# Design review: a helical minibinder for a HypC/HybG/HupF family chaperone

The binder covered a largely hydrophobic surface of its target, a HypC/HybG/HupF family hydrogenase formation chaperone. That surface ran from the N-terminal segment and neighboring strands to the C-terminal helix, with charged residues at its edges. All structures and effects described here came from computational prediction, not measurement.

Target sequence: MCLAFPARLVELGPDGHEGVVELWGVKRKVSLALVDKSKLIPGRTYVVVHAGFAISILDEEEAKRTLELLDEVLAEARSA

Starting binder, 90 residues: HEVGEHRAPIESVIRAGRFLARRLAREGPEGARRAARLRAELDRTEREMDRVIDRYFNDGSISEEEAHQQLADLLFDAVGLLMEVISALQ

Predicted complex (target, then binder):
């Protein structure tokens, strides 16, 4: 099982059961069936995605910290 | 966004996963076993990426929407594998 990683919610579908998340400019449709839709703010909310589902809502600061770690790892690997 | 532009992020993540898996492989027999499994999964992800791109650009057997969605799924799979390697190096 992999660790949770954040993706930013950028769109909500017409009835709120699906949404679009984004990572590094790449968008993916996900099911929102497992999260509290009243807490979703497109453009600001970060979610954990697993098996095509948003499975939890992340604290914004924690999500940004994780994305920064990923960016650093990618940069380190490129330099090696 | 063009389908070809989705290749670079996936390749970057796979490269990083392989880079860190080499470090994990140095952490004893269990590290080596975990690294080998993770490398195999990264190799499969790379092959699937190549297949999707071939089907879109050369074969024409899938639509742009299908290619985009499949490449997006592969990016998220690859990031999951990278996070797994990072966690194992804790």

Binder helix 3 lay across target Phe5, Trp24 and Arg28 and reached Leu70 on the target helix. Binder helix 1 ran from target Val26 to Glu76 and Ala77. Each step applied replacements to the parent, meaning the best design up to that point, and was judged against it.

## The central face of helix 3 and its flanks

In step 1, A16L+M83L was predicted to impair binding severely. In the parent, binder Ala16 had rested against target Leu74, and binder Met83 against target Leu3, Phe5 and Leu70. The variant could not be placed reliably on the target. Leucine may have been too bulky for the alanine's space, but the two replacements were not separated.

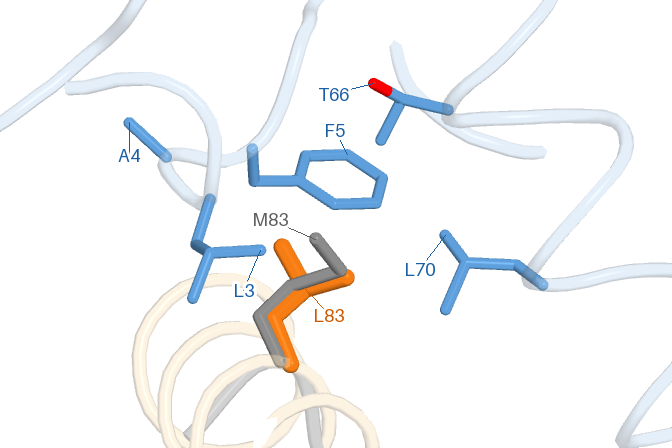
M83L is shown near target Leu3, Phe5 and Leu70, with the old side chain gray, the new one orange and target residues blue. Here and below, any dashes link polar atoms that lie close in one sampled model; a bond that most other predictions lack is treated as absent in the text.

The calculation strongly disfavored step 2, F19W+F76M+I86V. Binder Phe76 had filled a pocket lined by target Phe5, Ala7, Val21, Leu23, Arg28 and Val49, whereas methionine reached only Arg28. Binder Trp19 kept the old partners, and Val86 met target Leu69. Emptying the pocket was the likeliest cause, although binder Leu82 also lost its hold on the target helix.

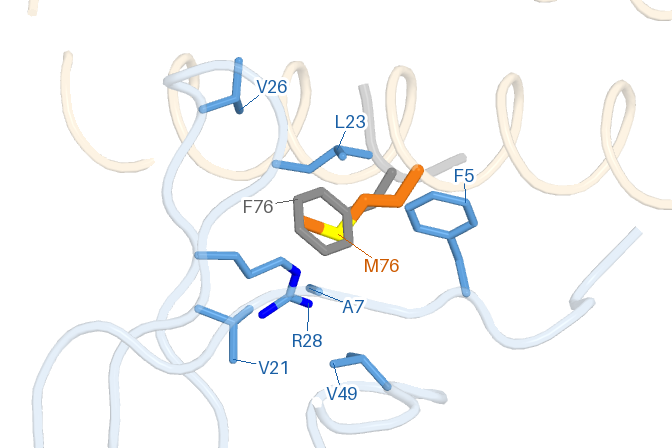
F76M is shown among target Phe5, Val21, Leu23, Arg28 and Val49.

Step 3, A72D+E84P, was also heavily disfavored. Binder position 72 shifted from target Arg28 to Val26, setting a carboxylate against a nonpolar side chain. Binder Glu84 had touched target Cys2, while proline only grazed Leu3. Proline lacks the amide hydrogen needed for helical hydrogen bonding, so either replacement could have been costly.

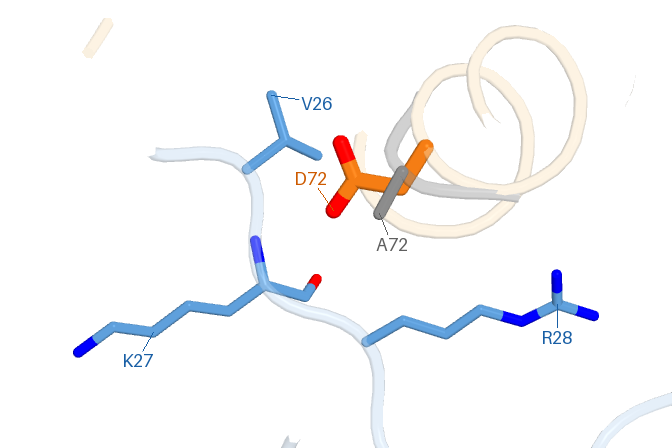
A72D appears beside target Val26, Lys27 and Arg28.

F19L+V85P, in step 4, left predicted binding about unchanged and was not carried forward. Binder Leu19 retained target Glu76 and Ala77 but lost Ala80, and position 85 had no stable target partner before or after. New contacts, including binder Arg15 with target Ala77, may have offset a looser fit of binder Phe76 in its pocket.

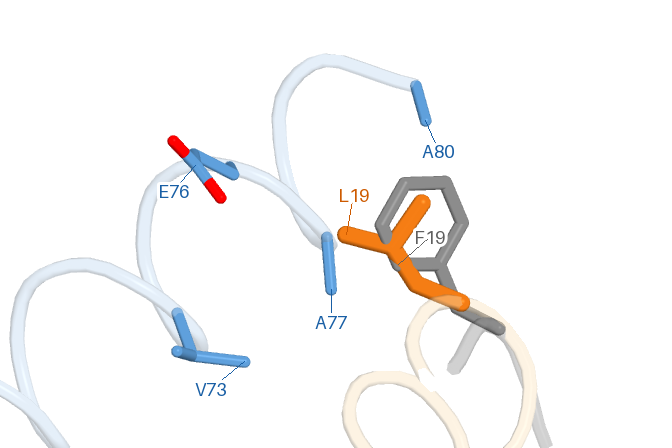
F19L is drawn with target Val73, Glu76, Ala77 and Ala80.

## The surface between target Trp24 and Leu70

Step 5 combined S12Y+V13E+V79I and was predicted to impair binding greatly. Binder Val13 and Val79 had both lain against target Trp24, with Val79 also meeting Phe5, while binder Ser12 had skimmed target Leu74. No dependable arrangement of the complex emerged. Burying glutamate beside the tryptophan was a plausible penalty, as was crowding by the other, larger side chains.

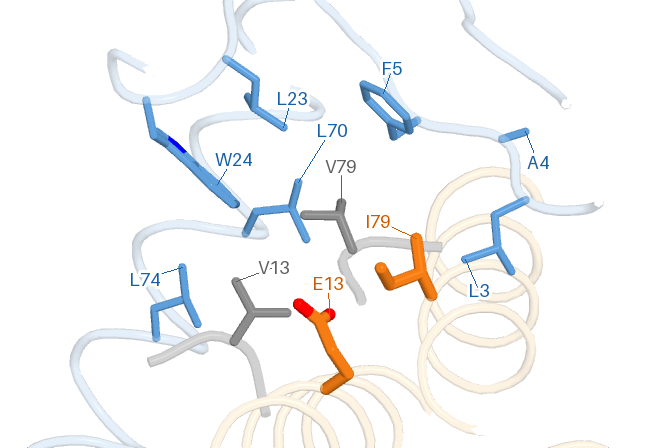
V79I and V13E are shown near target Phe5, Leu23, Trp24 and Leu70.

H6W+L82V was strongly disfavored in step 6. Binder Trp6 touched target Val26 as histidine had. Binder Leu82 had bridged target Leu70 and Val73, but valine only brushed Leu70. Its shorter reach and lower helix propensity may have mattered, though the added tryptophan could also have disturbed the fit, since binder Leu75 lost target Trp24.

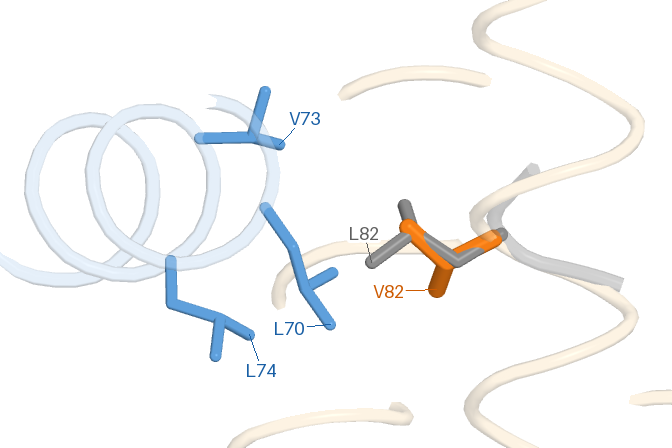
L82V appears with target Leu70, Val73 and Leu74.

In step 7, the calculation strongly disfavored L75W+V79L. Binder Trp75 added target Leu23 to the existing contacts with Trp24 and Val26. Binder Leu79, however, lost Trp24 and scarcely reached Phe5, and binder His6 and Val13 came away from the target. The extra bulk probably held the surfaces apart.

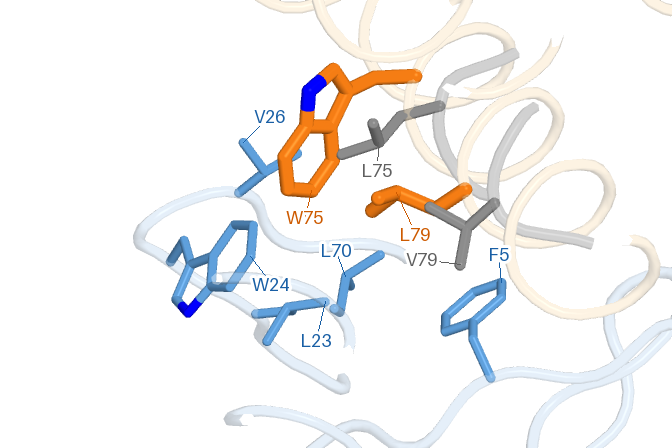
L75W and V79L are drawn with target Phe5, Leu23, Trp24 and Val26.

Step 8, D73T+L75F+F76V, was predicted to impair binding sharply. The salt bridge from binder Asp73 to target Arg28 became a hydrogen bond, and binder Phe75 gained target Leu23. Binder Val76 retained only Phe5 from the target pocket. As in step 2, the result suggested that the pocket needed a broad ring, although position 76 was never changed alone.

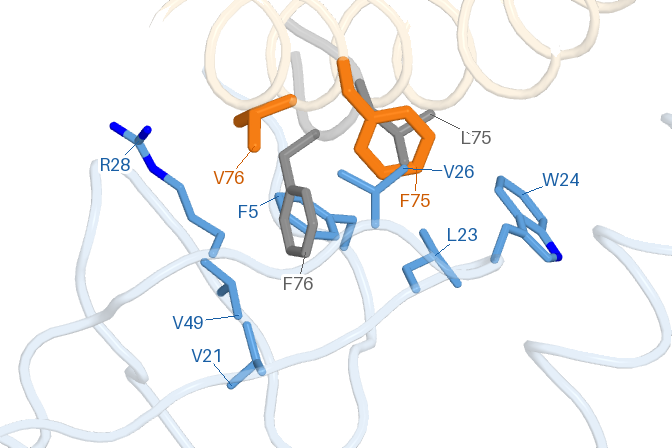
F76V and L75F are shown among target Phe5, Val21, Leu23, Trp24 and Arg28.

P9W+V79W+S87F, step 9, was heavily disfavored by the calculation. Binder Pro9 had grazed target Val26, Val79 had fitted against target Phe5 and Trp24, and Ser87 had touched target Leu3. With large aromatics at these sites, no credible binding position was found. Tryptophan at the central position 79 seemed especially likely to clash.

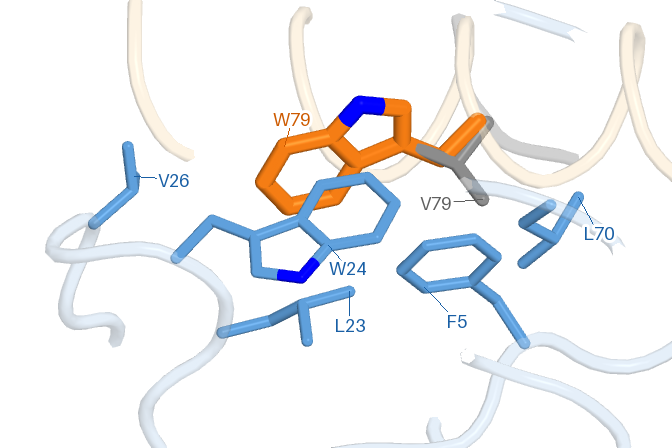
V79W appears near target Phe5, Leu23, Trp24 and Leu70.

## The patch around target Leu3, Phe5 and Leu70

Step 10, D73Y+M83I, made little difference to predicted binding, and the parent was retained. Binder Ile83 preserved methionine's contacts with target Leu3, Phe5 and Leu70. Binder Tyr73 lay against target Arg28 in place of the salt bridge. The patch apparently accepted another aliphatic residue, and the charge pair seemed dispensable in this combination.

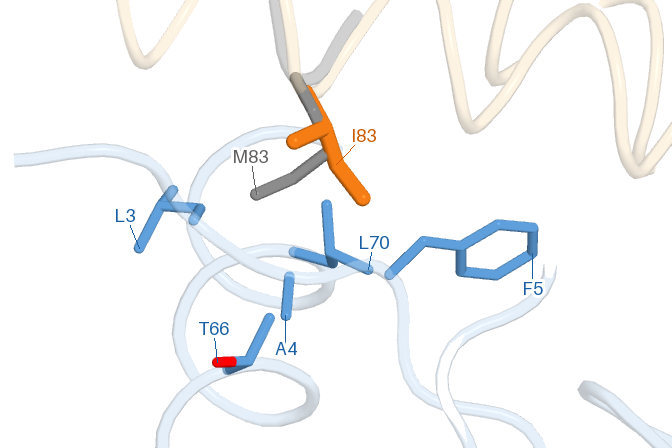
M83I is drawn with target Leu3, Phe5, Thr66 and Leu70.

In step 11, D73M+L82A+M83K was predicted to impair binding severely. The replacements removed the acidic partner of target Arg28, shortened the side chain facing target Leu70 and Val73, and put a charge where binder Met83 had met nonpolar residues. The complex could not be modelled with confidence, so these explanations rested on the parent's contacts alone.

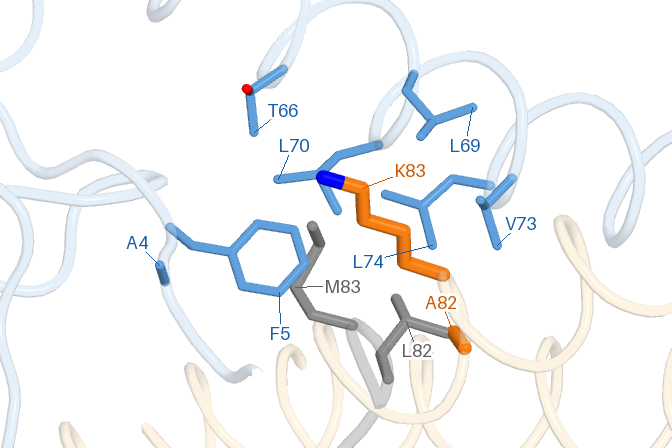
M83K and L82A are shown near target Phe5, Thr66, Leu70 and Val73.

The calculation strongly disfavored R23D+L82F+M83D in step 12. Binder Asp23 lost arginine's salt bridge to target Glu76, and Phe82 left the target helix for Phe5. Binder Asp83 touched target Ala4 and hydrogen-bonded to the Phe5 backbone, giving up methionine's hydrophobic contacts. That bond probably could not repay the cost of stripping water from a carboxylate, and helix 1 lost packing as well.

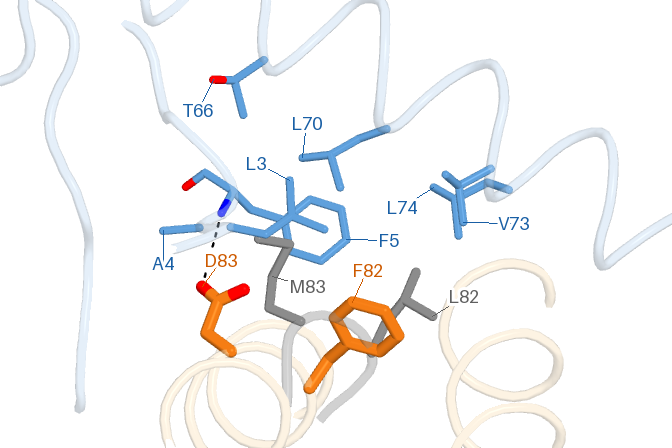
M83D and L82F appear with target Ala4, Phe5, Leu70 and Val73.

## The rims at target Val26 and Glu76

Step 13, P9V+V85A, was predicted to improve binding and became the parent. Where binder Pro9 had only brushed target Val26, valine settled against both Trp24 and Val26. Position 85 remained without a stable target contact, and binder Leu82 lost target Val73. Better hydrophobic coverage and removal of a proline from helix 1 were plausible reasons for the gain, though alanine may also have stabilized helix 3.

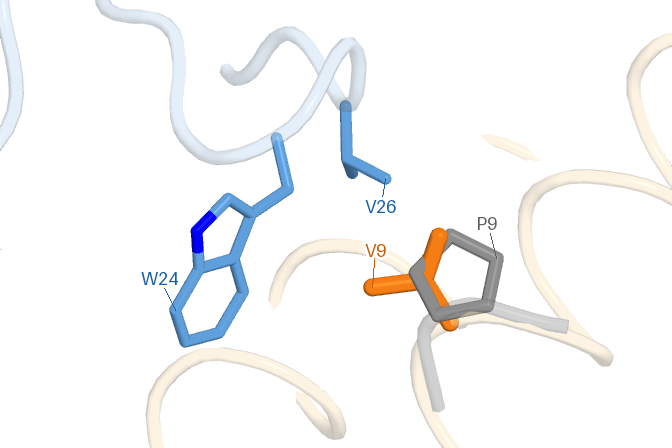
P9V is shown beside target Trp24 and Val26.

A72V+L81F, built on that new parent in step 14, was disfavored. Binder Val72 kept target Arg28 and added Val26, while position 81 had no lasting target partner in either form. Binder Phe76 lost target Leu23, which suggested that extra bulk at the pocket's edge disturbed the ring's seating. An effect of Phe81 within the binder also remained possible.

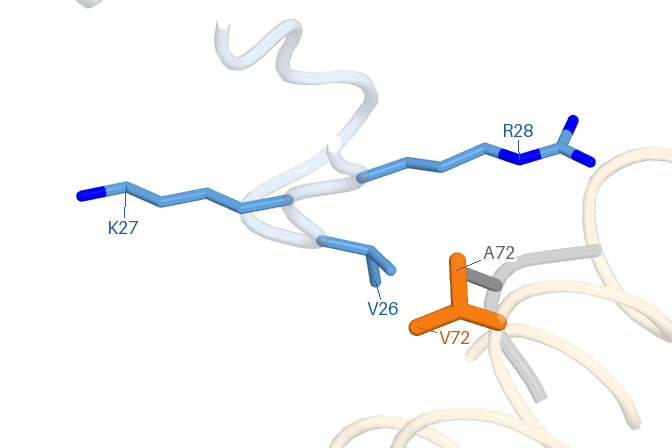
A72V is drawn with target Val26, Lys27 and Arg28.

In step 15, S12A+F19L+E84D was predicted to impair binding. Binder position 12 still only skimmed target Leu74, and Leu19 again fell short of target Ala80. Binder Glu84 had leaned on target Leu3 in this parent, but the shorter aspartate hardly reached it. Small packing losses may have added up, though F19L had been part of a neutral pair in step 4 and could not be blamed alone.

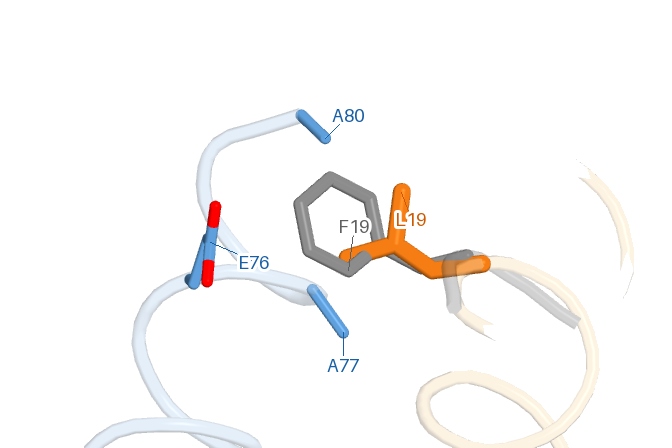
F19L appears beside target Glu76, Ala77 and Ala80.

The calculation favored step 16, H1S+F19Y+T45I, and all three replacements were carried forward. Binder Tyr19 kept the ring's packing against target Glu76, Ala77 and Ala80 and added a hydrogen bond to Glu76. Elsewhere, binder Gln69 gained a hydrogen bond to the backbone of target Lys29. Tyrosine seemed well matched to this partly polar rim, but binder Ser1 and Ile45, neither in stable contact with the target, may have helped indirectly.

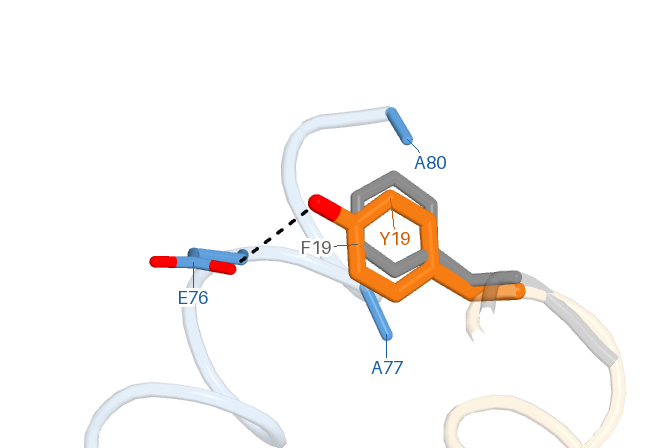
F19Y is shown with target Glu76, Ala77 and Ala80.

Step 17, A16S+L75H, was predicted to impair binding greatly. Binder Ser16 made only glancing contacts where alanine had sat against target Leu74. Binder His75 touched target Leu23 and Val26 but lost Trp24, as did binder Val9, and the hydrogen bond from binder Gln69 disappeared. Both replacements brought polar groups to nonpolar surfaces, a likely source of the penalty.

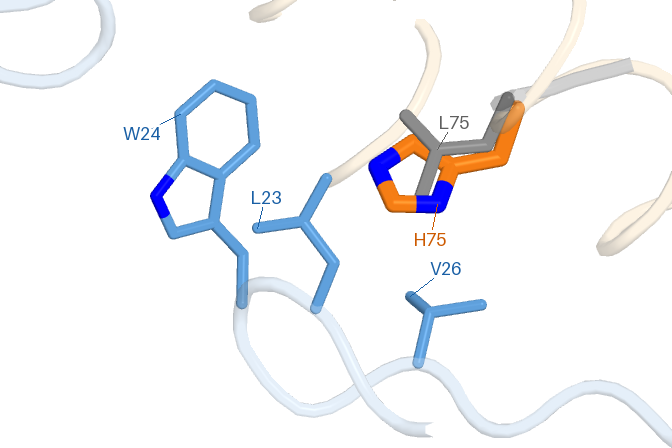
L75H is drawn near target Leu23, Trp24 and Val26.

A72M+E84Q+Q90L was strongly disfavored in step 18. Binder Met72 spread from target Arg28 onto Val26 and Lys27, but binder Leu75 lost target Trp24, Phe76 lost target Val21, and Gln69 lost its hydrogen bond. Binder Gln84 gave up target Cys2 and only grazed Leu3, while position 90 still had no stable partner. As in step 14, a larger residue at 72 appeared to gain contacts at its neighbors' expense.

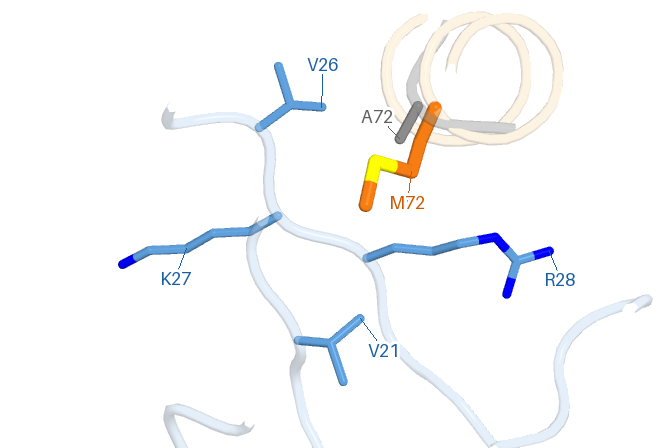
A72M appears with target Val21, Val26, Lys27 and Arg28.

## The interface as a whole

The best design came from step 16 and carried H1S+P9V+F19Y+T45I+V85A. It was predicted to bind far better than the starting design.

Final binder: SEVGEHRAVIESVIRAGRYLARRLAREGPEGARRAARLRAELDRIEREMDRVIDRYFNDGSISEEEAHQQLADLLFDAVGLLMEAISALQ

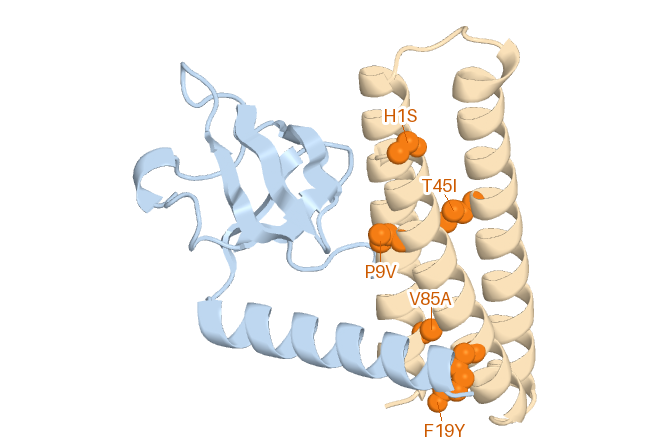
The whole final complex is shown with the target pale blue, the binder pale orange and the side chains that differ from the start as orange spheres.

The predictions favored a closely fitted hydrophobic face on binder helix 3: aromatic Phe76 in the pocket among the target strands, Leu75 and compact Val79 around target Trp24, Leu82 against target Leu70, and methionine or isoleucine at 83 beside target Phe5. On helix 1, they favored valines at 9 and 13 against target Trp24, and a small alanine at 16 against target Leu74.

Polar groups were favored at the edges. Binder Tyr19 and Arg23 engaged target Glu76, while binder Glu65 and Gln69 engaged target Lys29. Binder Asp73 paired with target Arg28, although tyrosine there was tolerated.

Because replacements always came in groups, the preferences at single positions remained inferences. The calculation disfavored designs that removed the ring at binder position 76, shortened 82, enlarged 16, 72, 75 or 79, or placed polar or charged groups at 13, 16, 75 or 83. It favored modest additions at the rims that left the central packing largely intact.